Designing a minibinder for a Telmatospirillum hemerythrin-like protein

This site asks a binder to cover a broad patch of leucine, isoleucine and aromatic side chains while accommodating the charges and exposed backbone around it. The target is a hemerythrin-like domain-containing protein from Telmatospirillum, and the binder is an 83-residue design with three helices. Every structure and binding outcome here is computed, and none is measured.

Target sequence: MVIEWTDAYKIGIPGLDDDHKKLVDTVNHFFTQAEYGVDTRALGIILDQVVAQMEAHFQREETLLDRHDYLDRLGHTTRHQQVMQQLKRFIEPYKSGALLHDQTCDKAEFLSNLLIKHIIEDDQPFKSCLRTLV

Starting binder: SAEAERALERLKRKLREFAEEVLPNGSDEDKFILFAILKSMIAKLMRILSGKESEETVARLIREFEAMAEQFERKLAEFRRRQ

Folding the sequences together gives this model.
């Protein structure tokens, strides 16, 4: 299972688009290695990269929001915490060795949906509104 | 409601300003912060229009929407001065 990076996922902000592209690439690497039957500890190392990349991305966003005294900072930070909590819960079986192999498809789909939700669903109302005006 | 309709029209104007002025000419930072404000305004307006929120919550969301719109206008004015 592979997430195809398309222009539809871009928000038009190159620095953030680069962050999102890296996340997609690392998640696709996880899917490819899982499909090849790489052991769960090695998969856990790849997932640590996803966590680190997402944390760095969120920190970059929060630093910019703080610099501008963004009024809805709490709402934004809360969404970040929810995403990180879901991601860390997802990776725990890989790190603890409690993974059941027959669950691989559901786990891959969950990770895909979590990443796409951050990239796309946060932007969908905005893109829809822009299309209406243009 | 009349308040919700006015909020929608204000949002439409801010979206147009963003698309026409900021997307073509703004730095990554300009785009990021103005886009973040717009997303917050959209989310609040969607909750206001949902019909699922209490009257007290709608009133709060309207006030928050208006504060965000004012922040957008201040940030856009700052952006325009640098152009």
């Amino acid at each position: 299972m592979v997430i195809e990076w398309t222009d539809a996922y871009k928000i038009g902000i190159p620095g953030l688009d680069d962050d999102h592209k890296k996340l997609v690439d690392t998640v696709n690497h996880f899917f490819t290695q899982a499909e090849y039957g790489v052991d769960t500890r090695a998969l856990g190392i790849i997932l640590d990269q996803v966590v680190a990349q997402m944390e760095a991305h969120f920190q970059r966003e929060e630093t910019l929001l703080d610099r501008h005294d963004y009024l809805d900072r709490l709402g934004h930070t809360t969404r970040h915490q929810q995403v990180m909590q879901q991601l860390k819960r997802f990776i725990e079986p890989y790190k603890s060795g409690a993974l059941l192999h027959d669950q691989t498809c559901d786990k891959a789909e969950f990770l895909s949906n979590l990443l796409i939700k951050h990239i796309i669903e946060d932007d969908q109302p905005f893109k829809s509104c822009l299309r209406t005006l243009v | 409601s009349a308040e919700a309709e006015r909020a929608l029209e204000r949002l439409k104007r801010k979206l147009r300003e963003f698309a026409e002025e900021v997307l073509p000419n703004g730095s990554d930072e300009d785009k990021f912060i103005l886009f973040a404000i717009l997303k917050s305004m959209i989310a609040k307006l969607m909750r206001i229009l949902s019909g699922k929120e209490s009257e007290e919550t709608v009133a709060r969301l309207i006030r928050e929407f208006e504060a965000m719109a004012e922040q957008f206008e201040r940030k856009l004015a700052e952006f325009r001065r640098r152009q």

At the start, the binder's second helix lies across the patch, with F32 against target L16, L64 and L65, and F35 against target I11, I13 and F126. The first helix covers the region from target F126 to L133, and the third meets target H68 to D72. Each step modifies the best design so far and is compared with it. Replacements carry forward only where stated.

Step 1 is K44Q+Q71R. Binder K44, in the second helix, forms a salt bridge with target D72, while Q71, in the third, hydrogen bonds to the backbone of target D69 and L71. The variant is predicted to be much the weaker binder. It cannot be placed reliably on the target, so the loss of either polar link is only a possible cause.

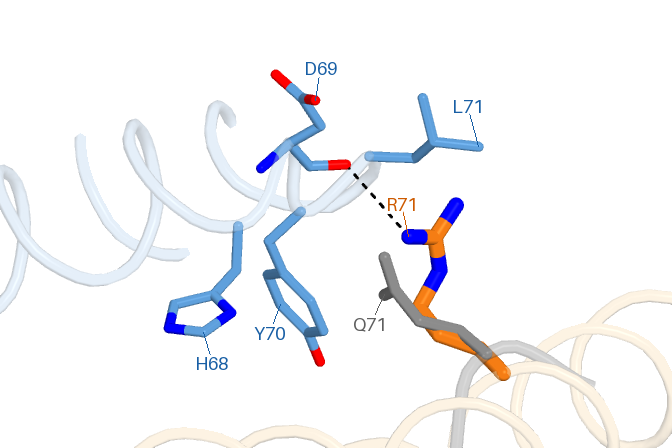
Q71R beside target H68, D69, Y70 and L71, with the old side chain gray, the new one orange and target residues blue. Only one of the repeated predictions is pictured each time, with dashes for its possible hydrogen bonds; only those that persist from model to model count as bonds in the text.

Step 2 is F18W+K44S. Binder F18, in the first helix, rests against target F126, and K44 pairs with target D72. With these replacements, the design is expected to bind worse. Its position on the target is uncertain. The larger ring may fit poorly, or serine may fail to make up for the salt bridge.

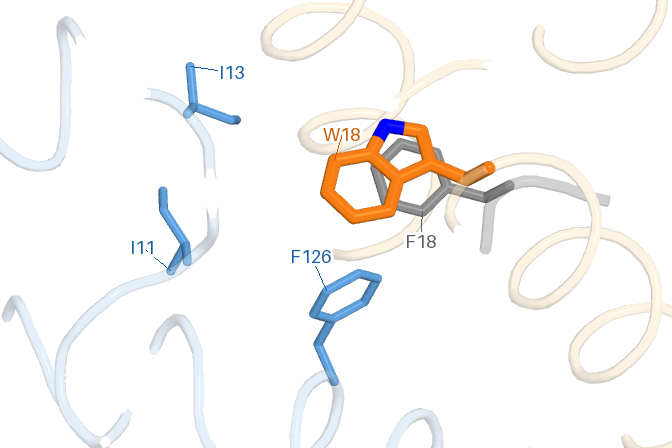
F18W near target I11, I13 and F126.

Step 3, M68N+K75N, changes the third helix. Binder M68 lies against target Y70, L71 and D72, and K75 hydrogen bonds to target H68. The complex is predicted to hold less tightly, and no dependable arrangement emerges. Asparagine is shorter than both original residues and may reach neither set of partners.

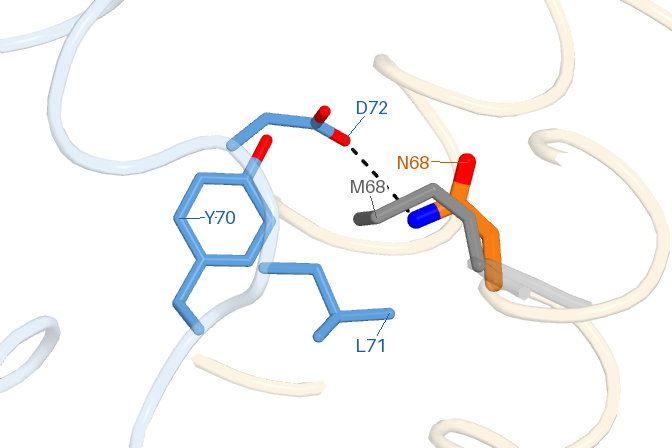
M68N beside target Y70, L71 and D72.

Step 4 is E29W+F35Y, in the second helix. Binder E29 forms a salt bridge with target R67 and a hydrogen bond with target H68, while F35 touches target I11, I13, D123 and F126. Computationally, binding compares very unfavorably with the best design so far. The geometry is unresolved, but removing a charge pair and bringing a hydroxyl into mostly nonpolar surroundings could both be costly.

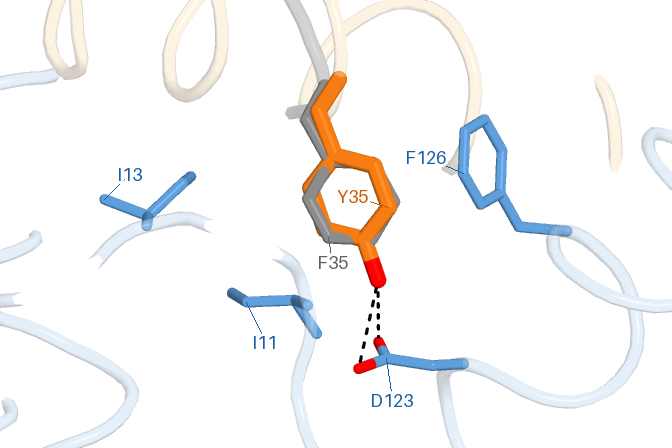
F35Y among target I11, I13, D123 and F126.

Step 5 is F35M alone, replacing the binder ring that sits among target I11, I13, D123 and F126. The variant performs better in the prediction, and F35M carries forward. M35 keeps the three hydrophobic partners and leaves target D123. Binder K39 gains contact with target F126 and K75 gains a hydrogen bond to the backbone of target H68, though D28 loses target P14. A flexible side chain may let the helix settle more comfortably than a rigid ring does.

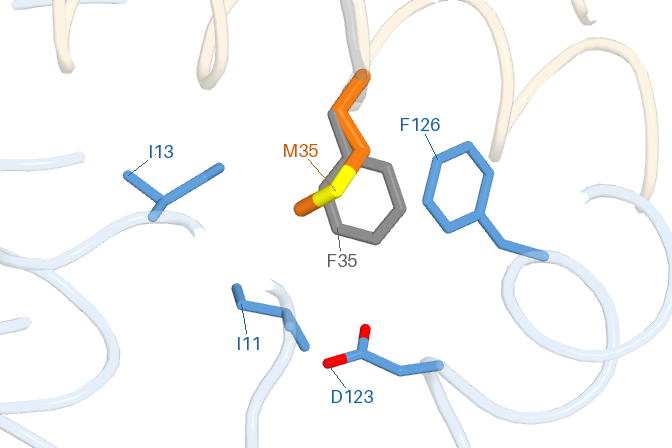
F35M among target I11, I13, D123 and F126.

Step 6 is D28I+K31Y, early in the second helix. Both binder residues touch target I13, and D28 also hydrogen bonds to the backbone of target G15. Predicted binding worsens sharply. Both new residues still reach target I13, but the hydrogen bond is gone. Isoleucine's side chain cannot accept one, which is a likely cost, although the tyrosine may contribute.

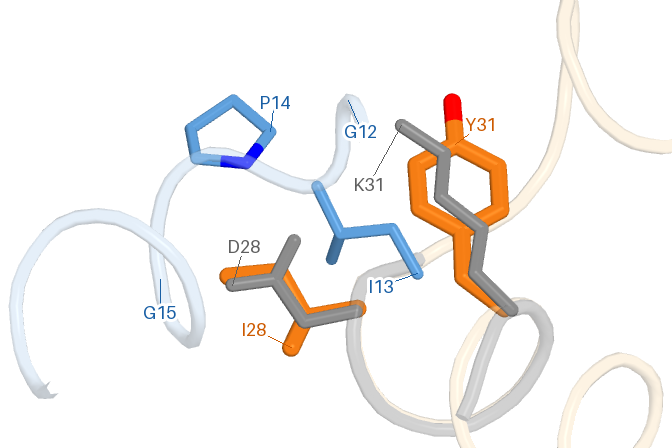
D28I+K31Y beside target G12, I13, P14 and G15.

Step 7 is I33Y+S40Y, also in the second helix. Binder I33 contacts target L64, L65 and H68, and S40 hydrogen bonds to target D72. This variant is modelled as the weaker binder. Y33 trades the two leucines for target Y70 and a hydrogen bond to the backbone of target H68, while Y40 touches target D72 without bonding to it. The gains apparently do not repay the losses.

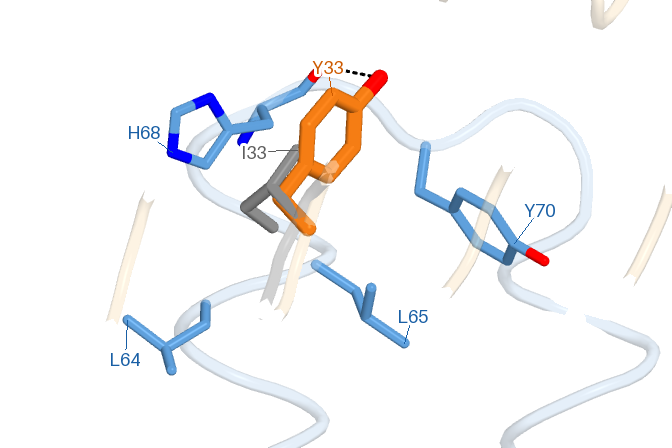
I33Y near target L64, L65, H68 and Y70.

Step 8 is R16Q, at a first-helix position that only grazes target L133. With it in place, the design is expected to bind about the same, and the replacement is not kept. Q16 is just as peripheral, suggesting that this charge matters little.

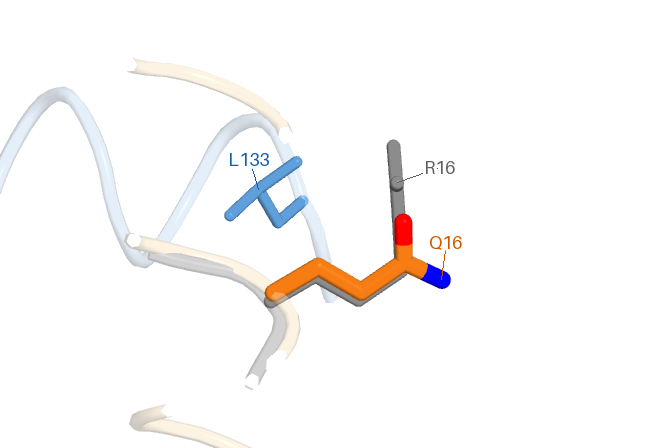
R16Q near target L133.

Step 9 is F32Y+M35F. Binder F32 sits among target L16, E61, L64 and L65, and M35 meets target I11, I13 and F126. The complex is predicted to bind less tightly. Y32 keeps its neighbors and adds a hydrogen bond to target E61, while F35 adds target L16 and D123, and binder K39 loses target F126. Undoing step 5 could explain the decline, so the tyrosine's own effect is unclear.

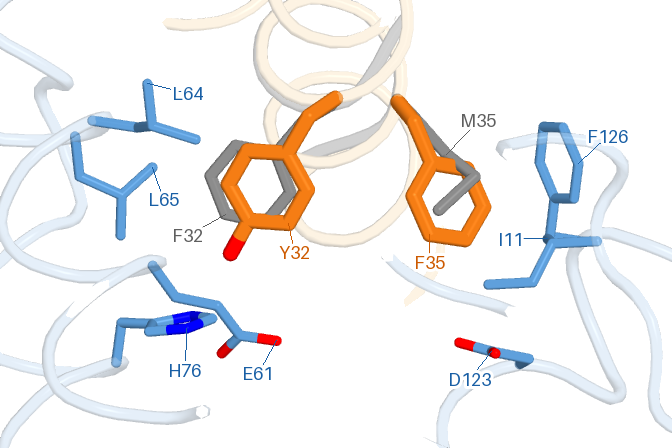
F32Y+M35F with target I11, E61, L64, L65, D123 and F126.

Step 10 is E29K+I33V. Binder E29 pairs with target R67 and hydrogen bonds to target H68, and I33 covers target L64, L65 and H68. Computed binding is far less favorable, with no trustworthy placement. Lysine would put a positive charge beside the target's arginine, and valine offers less nonpolar surface, so either could be responsible.

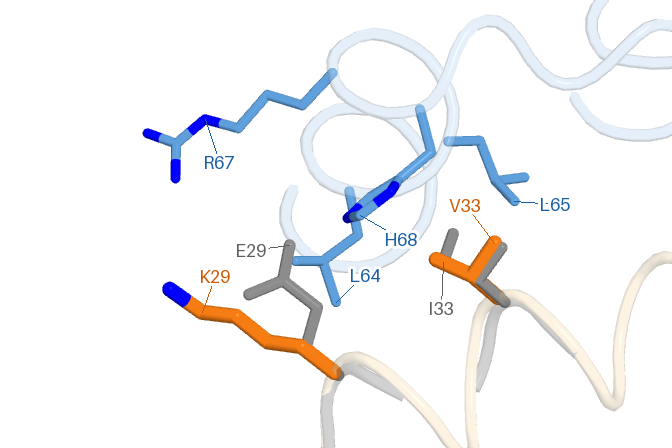
E29K+I33V beside target L64, L65, R67 and H68.

Step 11 is D28E+A36V. Binder D28 touches target I13 and bonds to the backbone of target G15. A36, midway along the second helix, touches target Y70 and hydrogen bonds to it through its own backbone. The variant is predicted to perform better, and both replacements carry forward. E28 keeps its hydrogen bond and adds target P14, while V36 contacts target L65 and Y70. The bond to target Y70 disappears, as do binder S40's bond to target D72 and I33's contact with target L65. Slightly larger side chains may fill the interface better, but neither can be credited alone.

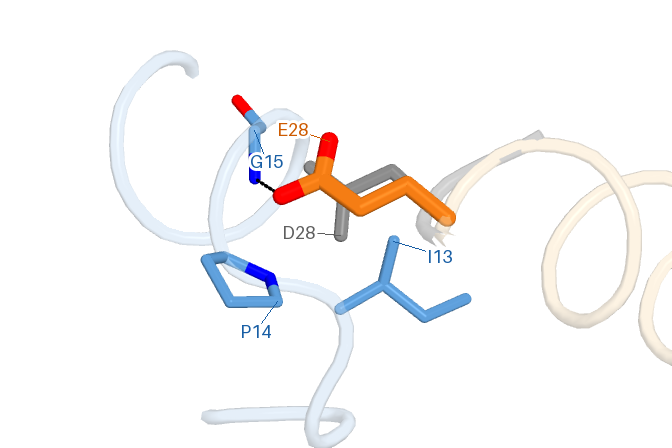
D28E beside target I13, P14 and G15.

Step 12 is F32H+I33A. Binder F32 contacts target L16, E61, L64 and L65, and I33 now leans on target H68 and Y70. The predicted verdict is much worse binding. No reliable complex emerges, but a smaller, polar ring next to an alanine probably removes too much hydrophobic surface.

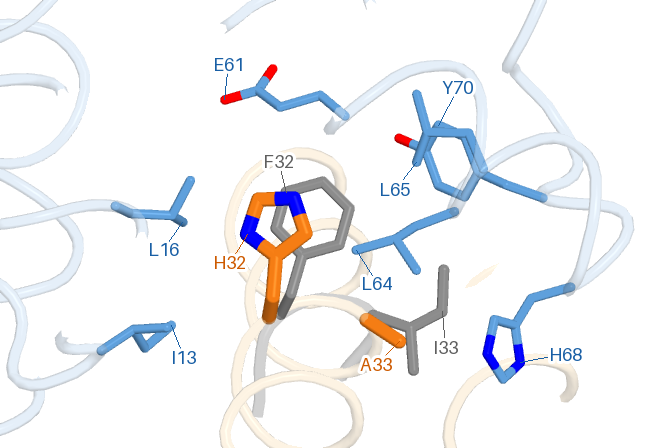
F32H+I33A laid onto the earlier design's pose, near target L16, E61, L64, L65, H68 and Y70.

Step 13 applies F32Y+M35F with binder E28 and V36 now present. F32 again starts among target L16, E61, L64 and L65, and M35 against target I11, I13 and F126. The variant is predicted to be by far the weaker binder. Y32 bonds to target E61 but this time loses target L64 and L65, while F35 adds target L16. Satisfying the hydroxyl may draw the ring off the leucines, compounding the cost of removing methionine.

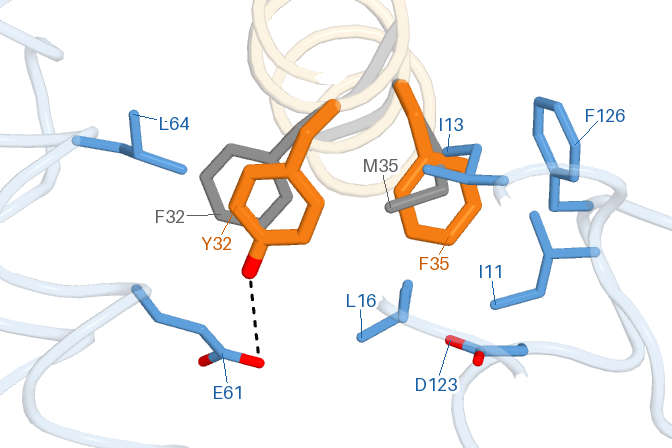
F32Y+M35F with target I11, I13, L16, E61, L64 and F126.

Step 14 is E28L+F32Y. Binder E28 meets target I13 and P14 and bonds to the backbone of target G15, while F32 lies among target L16, E61, L64 and L65. With this pair, the design is expected to bind far worse. L28 retains only target I13, and Y32 bonds to target E61 but loses target L65. As in step 6, the missing backbone hydrogen bond is a plausible cause, here mixed with the tyrosine's effect.

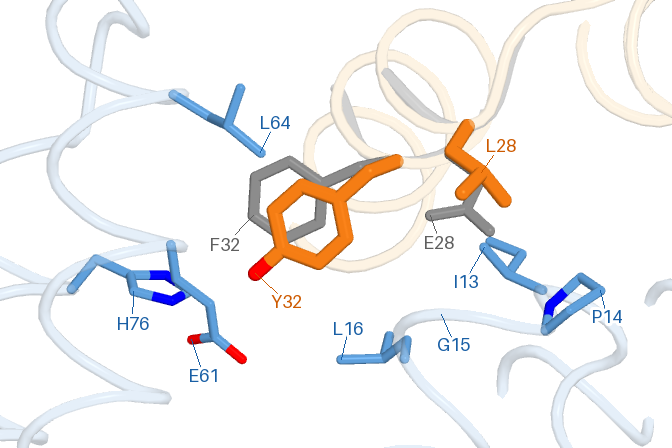
E28L+F32Y near target I13, P14, G15, L16, E61 and L64.

Step 15 is L23Q+K31Q. Binder L23, in the first helix, brushes target L130, and K31 rests on target I13. The complex is predicted to bind more tightly, and both replacements carry forward. Q23 makes only glancing contact with target I11 and L130, Q31 stays on target I13, and binder I33 regains target L65. These small shifts do not clearly explain the gain.

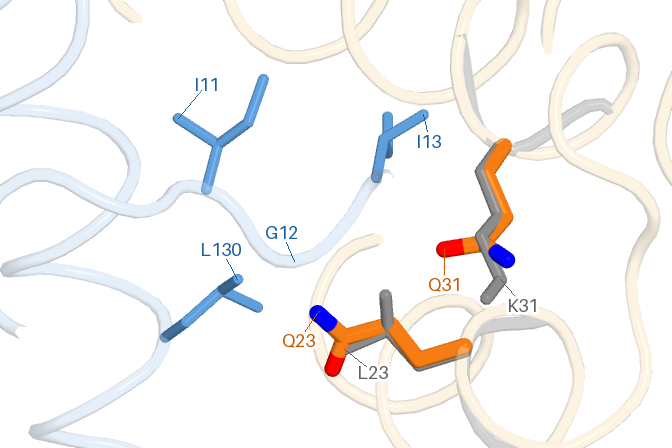
L23Q+K31Q near target I11, G12, I13 and L130.

Step 16 is F18L+A67M. Binder F18 contacts target F126 and L130, while A67, in the third helix, scarcely reaches target L71. Computationally, the variant binds much less favorably. L18 has no consistent target contact, and M67 remains marginal. Binder L15 loses target F126 and M46 loses target P125, although K39 gains a hydrogen bond to the backbone of target D122. Leucine may be too short to maintain the packing that the ring supports.

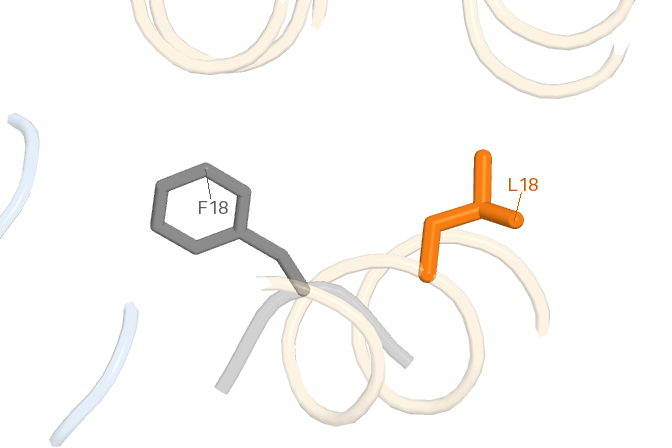
F18L with the old binder laid onto the new pose, and no target residue close enough to draw.

Step 17 is K14Q+E70D, in the binder's first and third helices, where neither residue has a lasting contact with the target. Predicted performance is on par with the best design so far, and the pair is not kept. The new residues also stay clear of the target, which probably explains the result.

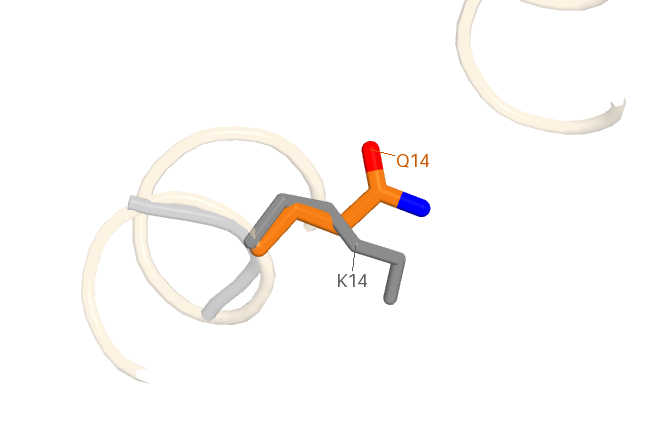
K14Q, with no target residue close enough to draw.

The best design overall comes from step 15 and carries L23Q+D28E+K31Q+F35M+A36V. It is predicted to bind far better than the starting design, and its interface is modelled with confidence.

Final binder: SAEAERALERLKRKLREFAEEVQPNGSEEDQFILMVILKSMIAKLMRILSGKESEETVARLIREFEAMAEQFERKLAEFRRRQ

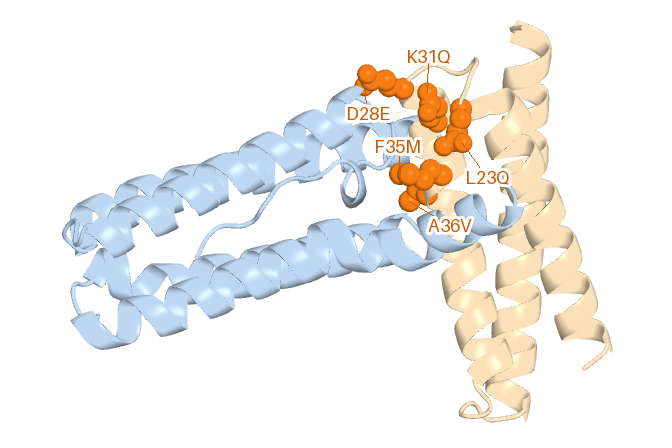
The final complex, with the target pale blue, the binder pale orange and side chains that differ from the start as orange spheres.

The predictions favor a closely fitted hydrophobic face on the binder's second helix. That means phenylalanine at 32 and isoleucine at 33 against target L64 and L65, flexible methionine at 35 among target I11, I13 and F126, and a compact residue such as valine at 36. Of the retained replacements, only F35M shows its benefit in isolation. From the first helix, L15 and F18 extend the cover over target F126 and L130.

Around that core, the favored designs keep an acidic hydrogen bond acceptor at binder 28 for the backbone of target G15, E29 for target R67 and H68, and K39 for target D123. Binder M68, Q71 and K75 hold the stretch from target H68 to L71, while the changes tried at binder 14, 16 and 70 make little predicted difference.

Although the evidence comes from paired replacements, the predictions argue against a hydrophobic residue at binder 28, losing the acid at 29, a polar ring at 32, resizing 18 or 33, and replacing the third helix's main contacts. They favor preserving the nonpolar fit and its polar anchors over adding a tyrosine for a new hydrogen bond.